Nanobody side chains against an arrestin-like domain

A loop methionine, flanked by a glycine and a proline, is the landmark of this site on the target, an arrestin-like N-terminal domain-containing protein from Chloroflexota. Beside it run strands that mix acidic, polar and hydrophobic side chains.

Target sequence: MAGANIEVTLQGGETIGTVKRFAPGDVVRGEVLAVPDGDLKSRRLVARLQWRTEGRGDIDRKVIEEMVLMEGPMQAGMPYQYSFQFTLPNEPWSYAGHYISIVWEVEAAIDIPFGRDPKGSQSFILSPLAEKADIW

Starting nanobody: EVQLVESGGGQVETGGSLRLSCQASGSISDIKVTAWFRQRPGKEREFVATIIISKNTITYGSSVKGRFTISRDNAKSTVYLQMNSLKPEDTAVYYCYAIARFRESWGQGTQVTVSS

The predicted pose of the binder on its target:
């Protein structure tokens, strides 16, 4: 069963350590690099703007927007590179709490029937104030 | 832009070995993937081995896994393909490949011929 290596890179934003911060309403731009391990027939490579909860118990996940980057066959070993952009909503803000955190990310995936979709993601901070990002 | 020049091809007997080299020049710091592909007579181009630079992830084509090894020498800006236990079906033109940002580059190709 063929898989893939998928990487998501974000452009712009304010760099805080190893993480980028964006304000509500900003446009998050970036790239997806996908390299299949085997030939894939008639598949979609998608990018998703989403957030999830982390911490205690269940993980809640909300896909805000999905963008189809390409659809069609993919050759083993060949790198597929595509740009994306998403306009960020006003809420929810990134949050690092004692019990629950809100984590924003762009996730890229290849839809594979009857199998586990290969995925890659890059998290970021959505916050209106740069100084509030530092409490995380 | 990245330029790629292959070397090391030639003729070898079944069971033999060859080492291909690919020297990169130009905007080489932007390279995200390096790879070797080949085109066998009458066939479409197929991947042989791939390195994703960010995590040094290496993948081999199923027909060469265990026999071929891809590697890099960053000081020399060179990617190698060590080919061992060669078979007549490995006869092909071998191409070095790189992608930097949104621009791909191919070498001119080097012929490998494996005789019976």
């Amino acid at each position: 069963m063929a898989g893939a290596n998928i990487e998501v890179t974000l452009q712009g934003g304010e760099t805080i350590g190893t993480v980028k911060r964006f304000a509500p309403g900003d446009v998050v731009r970036g790239e997806v690099l996908a390299v299949p391990d085997g030939d894939l027939k008639s598949r979609r490579l998608v990018a998703r703007l989403q957030w999830r909860t982390e911490g205690r118990g269940d993980i809640d996940r909300k896909v805000i927007e999905e963008m189809v980057l390409m659809e069609g066959p993919m050759q083993a070993g060949m790198p597929y590179q595509y740009s994306f952009q998403f306009t960020l909503p006003n809420e929810p803000w990134s949050y690092a709490g004692h019990y629950i955190s809100i984590v924003w990310e762009v996730e890229a995936a290849i839809d594979i029937p009857f199998g586990r979709d290969p995925k890659g993601s890059q998290s970021f901070i959505l916050s209106p104030l740069a100084e509030k990002a530092d409490i995380w | 832009e990245v330029q790629l020049v292959e070397s090391g091809g030639g003729q070898v007997e079944t069971g033999g070995s060859l080492r291909l080299s690919c020297q990169a020049s130009g905007s080489i710091s932007d390279i995200k993937v390096t790879a070797w592909f080949r085109q066998r007579p009458g066939k479409e181009r197929e991947f042989v081995a791939t390195i994703i630079i960010s995590k040094n992830t290496i993948t081999y084509g199923s027909s060469v896994k265990g026999r071929f090894t891809i590697s890099r020498d960053n000081a020399k800006s060179t990617v190698y393909l060590q080919m061992n236990s060669l078979k007549p079906e490995d006869t092909a033109v071998y191409y070095c490949y790189a992608i930097a940002r949104f621009r791909e580059s191919w070498g001119q190709g080097t012929q490998v011929t494996v005789s019976s």

Numbering is sequential along each chain and follows no antibody scheme. The structures are computed, so every binding effect drawn from them is a prediction.

At the start, the binder's framework residues F37 and W106 rest against that methionine, target M78. CDR2 faces target N5, V35 and D37, while CDR3 reaches target E31, P79 and Q81. Each variant changes the binder and is compared with the reference, the best design so far.

1. T59W and R101P replace a CDR2 threonine touching target D37 and a CDR3 arginine whose backbone hydrogen-bonds to target Q81. Predicted binding after these changes improves, and both carry forward. The pose shifts: W59 lies against target D37 and G77, P101 only grazes the surface, and binder K32 gains a salt bridge with target E7. The broad indole may add packing and proline may stiffen the loop, but their effects cannot be separated.

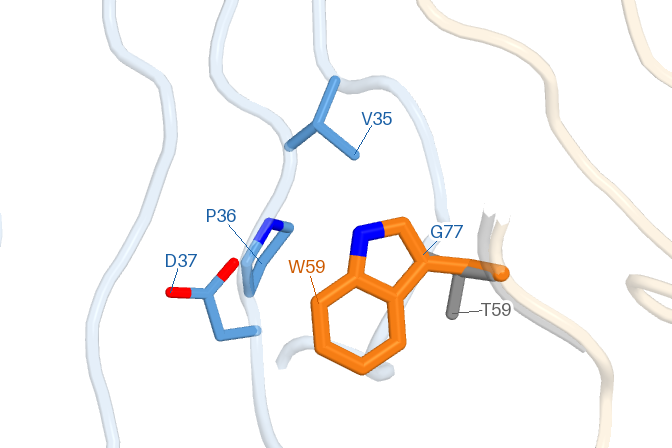
T59W near target V35, D37 and G77, with the old binder laid onto the new pose, the old side chain gray, the new one orange and target residues blue. Here and below, any dashes link polar atoms that lie close in one sampled model; some don't hold up in repeat predictions, and the text doesn't count them.

2. T57K changes a CDR2 residue with no lasting target contact. The change is predicted to stabilize the complex and joins the reference. K57 hydrogen-bonds to target N5, and binder W59 gains a hydrogen bond to the backbone of target D37. Lysine probably spans a gap that threonine cannot.

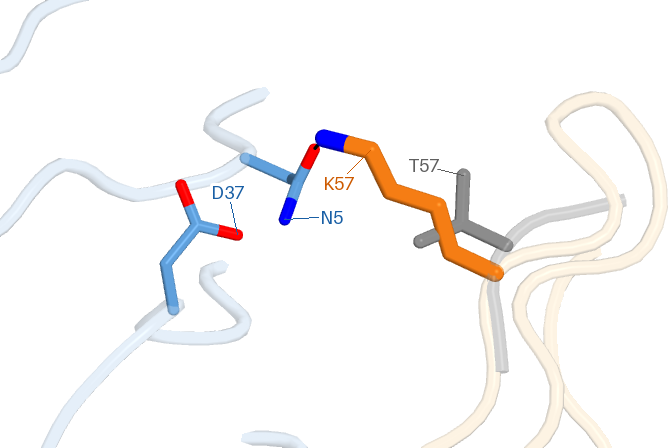
T57K beside target N5 and D37.

3. I99Q and F102K alter CDR3. I99 touches target L33, P79 and Q81, while F102 lies across target T9, L10, Q11, G30 and E31, its backbone hydrogen-bonding to E31. In this variant, predicted recognition is far poorer, and the reference stays. No reliable binding arrangement emerges. Polar side chains plausibly cannot replace this hydrophobic packing, though either change could be responsible.

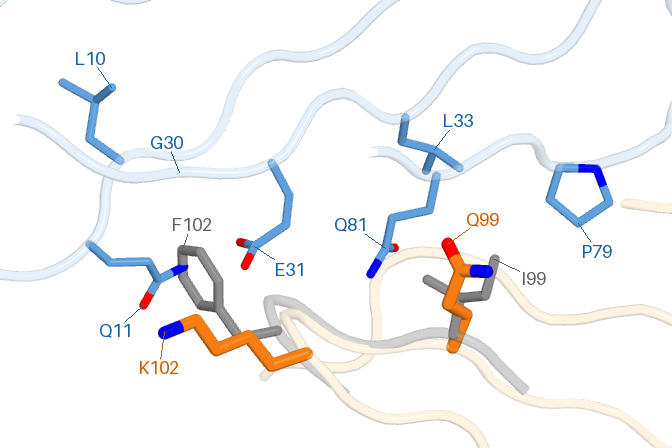
I99Q and F102K with target Q11, E31, L33, P79 and Q81.

4. I58K replaces a CDR2 isoleucine that makes no consistent contact. Against the target, the variant is predicted to perform on par with the reference, and it is not kept. K58 also stays clear of the target, which probably explains the tolerance.

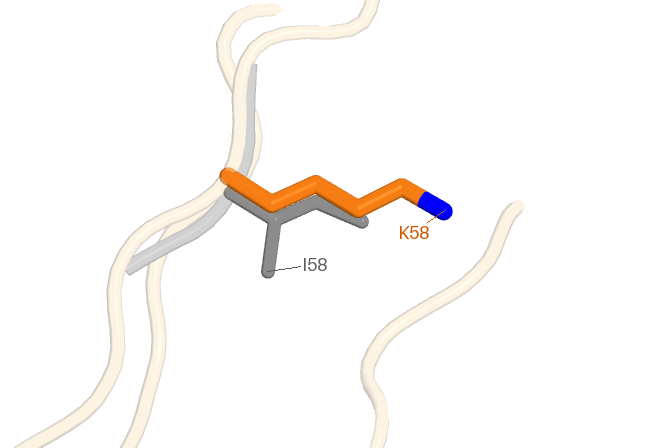
I58K, with no target residue near enough to draw.

5. I52V and K55R change CDR2, where I52 touches target N5 and V35 and K55 hydrogen-bonds to N5. Following these changes, the modelled complex shows impaired binding, so both are dropped. V52 reaches only V35. R55 bonds to and presses against N5, while binder K57 loses its bond there. Either the shorter valine or competition for N5 could be the cause.

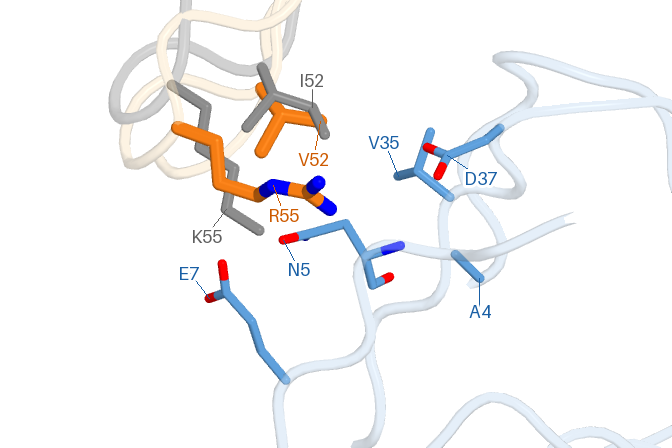
I52V and K55R near target N5, E7 and V35.

6. F102V removes the ring lying over target T9 to Q11, G30 and E31. Predicted binding after this change is reduced, and F102 stays. V102 touches only target Q11, suggesting that a small branched side chain cannot cover this patch.

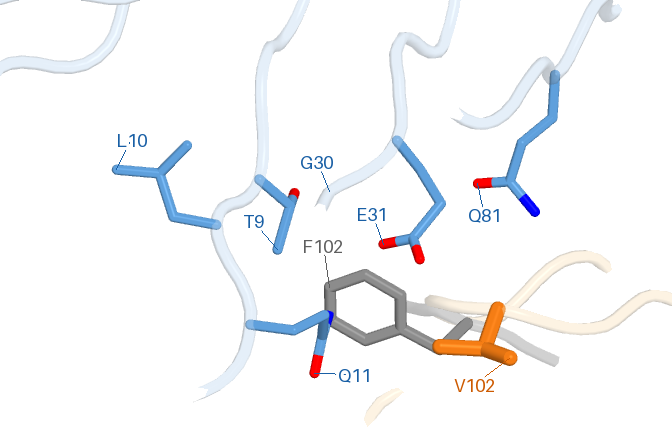
F102V facing target T9, Q11, G30 and E31.

7. K55Y and F102Q replace a lysine bonded to target N5 and the ring over target G30 and its neighbours. The pair is predicted to destabilize the complex and is discarded. Y55 makes no lasting contact, and Q102 retains only target Q11 and E31. Both losses may contribute.

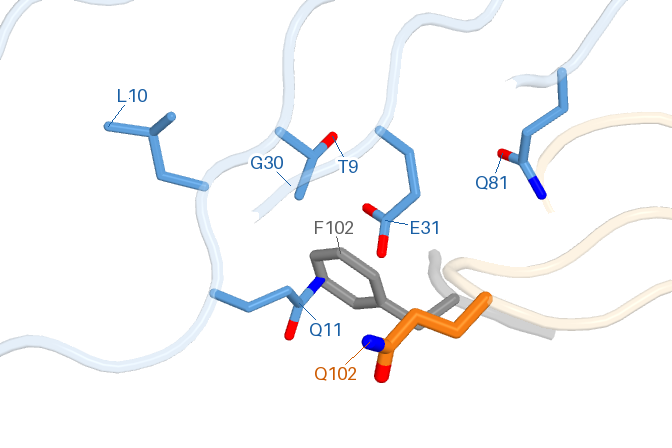
F102Q beside target T9, Q11, G30 and E31.

8. I99G and F102D replace the side chains covering the patches around target P79 and G30, respectively. In this variant, computed recognition is much poorer, and neither change is kept. G99 scarcely reaches target Q81, and D102 brings its negative charge close to target E31. Lost packing and repulsion probably add together.

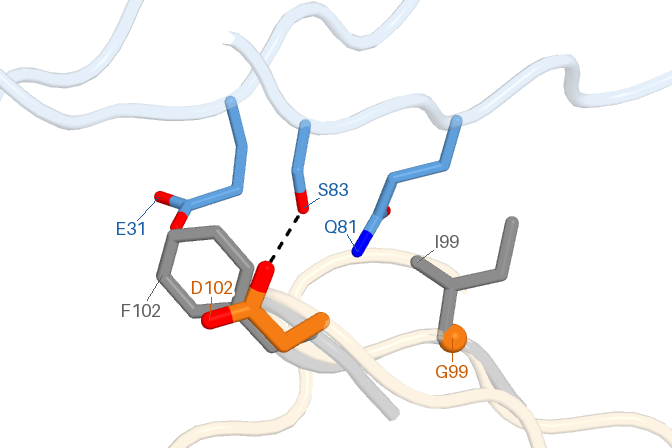
I99G and F102D near target E31, Q81 and S83, with the old binder laid onto the new pose.

9. I52M and P101S change an isoleucine touching target N5 and V35 and a proline grazing target T9 and E31. The variant is expected to perform about as well as the reference, which stays. M52 additionally reaches target E7 and L33, while S101 remains peripheral. Binder K32 loses its salt bridge and K55 its hydrogen bond, perhaps offsetting the added packing.

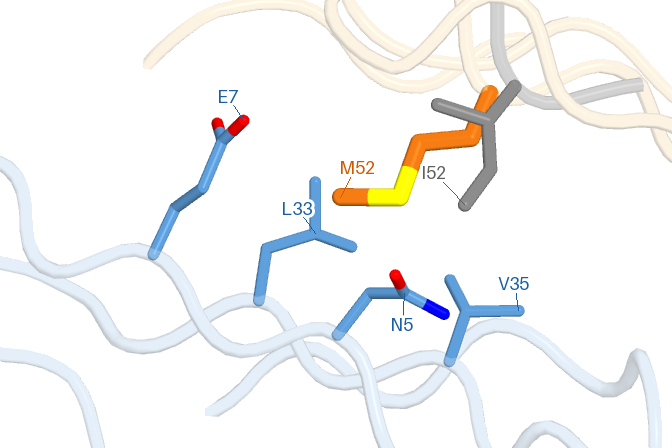
I52M among target N5, E7, L33 and V35.

10. F102Y adds a hydroxyl to the ring covering target T9 to Q11, G30 and E31. Following this change, the complex shows weaker predicted binding, so phenylalanine remains. Y102 hydrogen-bonds to target Q11 and the G30 backbone but loses T9, L10 and its backbone bond to E31. Accommodating the hydroxyl apparently displaces the ring, at a cost the new bonds do not repay.

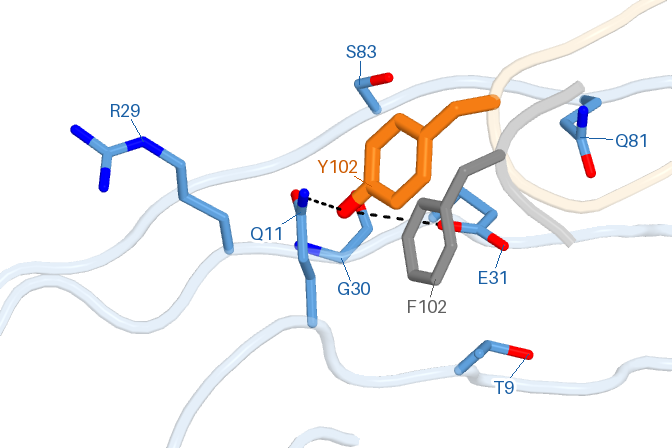
F102Y near target T9, Q11, G30 and E31.

11. T50Y replaces a CDR2 threonine hydrogen-bonded to the backbone of target G77. Predicted binding after this change falls sharply, and T50 is retained. The binder cannot be placed with confidence. Tyrosine is probably too bulky for a position so near the target loop.

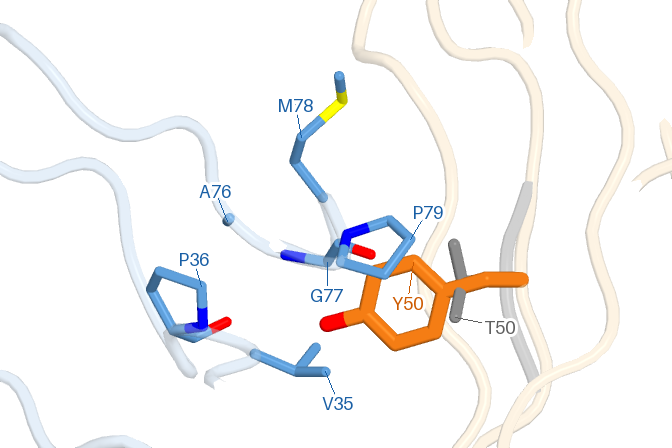
T50Y near target A76 to P79, with the variant laid onto the earlier design's pose.

12. K32E and W59R alter CDR1 and CDR2. K32 forms a salt bridge with target E7 and touches L33, while W59 covers target V35, D37, A76 and G77. The pair is predicted to destabilize the complex greatly and is dropped. E32 now faces the like charge of E7, and R59 forms a salt bridge with D37 but covers less surface. Repulsion and lost packing likely outweigh that new bridge.

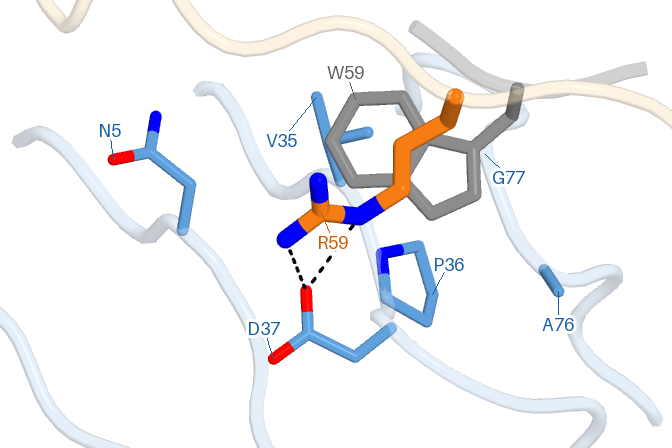
W59R beside target V35, D37, A76 and G77.

13. V33I and F102L replace a CDR1 valine touching target P79 and the ring over target G30. In this variant, modelled recognition is poorer, and the reference holds. I33 touches target L33 instead, and L102 loses target L10, G30 and the backbone bond to E31. This fits a preference for phenylalanine, although V33I may share the cost.

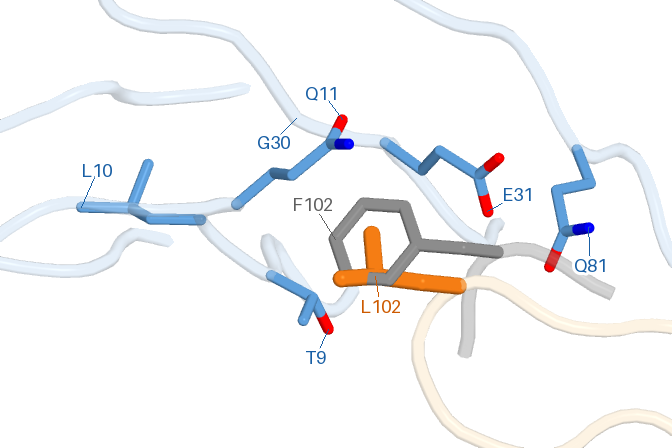
F102L facing target T9, L10, Q11, G30 and E31.

14. P101S and R103F change CDR3 residues that only brush the target, P101 at T9 and E31, and R103 at E31 and Q81. The variant is predicted to perform level with the reference and is not adopted. Both new side chains remain just as marginal, so an aromatic ring seems to offer little here.

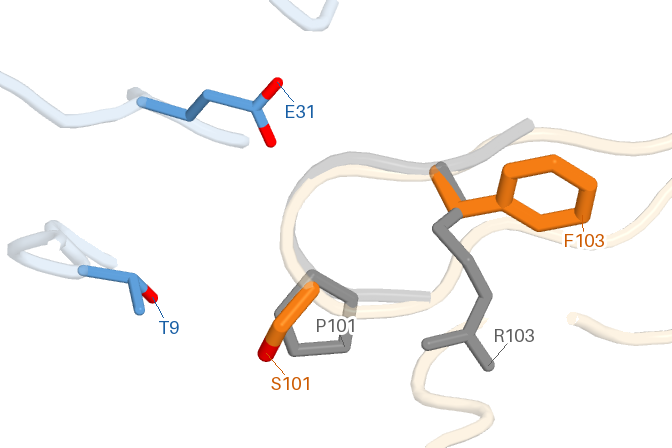
P101S and R103F near target T9 and E31.

15. I52L and E104N replace the isoleucine against target N5 and V35 and a CDR3 glutamate that hardly reaches target Q81. Following these changes, the complex shows improved predicted binding, and both are kept. N104 hydrogen-bonds to Q81, while L52 touches only N5. Binder K32 and S54 gain hydrogen bonds to target T9 and E7, although binder K55 and W59 lose theirs. The new bonds and the removal of a negative charge facing an acidic site may help, but neither change is tested alone.

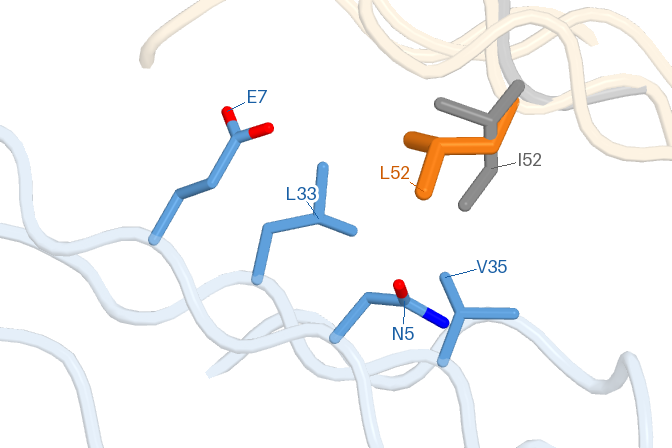
I52L among target N5, E7, L33 and V35.

The best design carries I52L, T57K, T59W, R101P and E104N, and is predicted to bind far better than the start.

Final nanobody: EVQLVESGGGQVETGGSLRLSCQASGSISDIKVTAWFRQRPGKEREFVATILISKNKIWYGSSVKGRFTISRDNAKSTVYLQMNSLKPEDTAVYYCYAIAPFRNSWGQGTQVTVSS

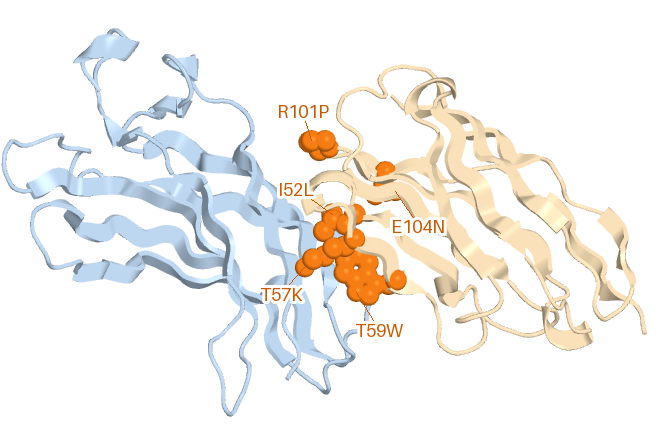
The final complex, with the target pale blue, the binder pale orange and side chains that differ from the start as orange spheres.

The predictions favor a binder that covers the target's strands and loop with well-fitted hydrophobic side chains. The clearest preference is phenylalanine at binder position 102, where neither valine nor tyrosine does as well. Paired changes also support isoleucine at 99 and tryptophan at 59. Around this packing, the models favor lysine at 32 near target E7, lysine at 57 near target N5 and D37, and a small hydrogen-bonding residue at 50 against target G77. Leucine at 52 and asparagine at 104 are favored together, while positions 58, 101 and 103 appear tolerant. The predictions argue against bulk at 50, stripping the hydrophobic side chains from 99 and 102, and placing acidic residues opposite target E7 or E31.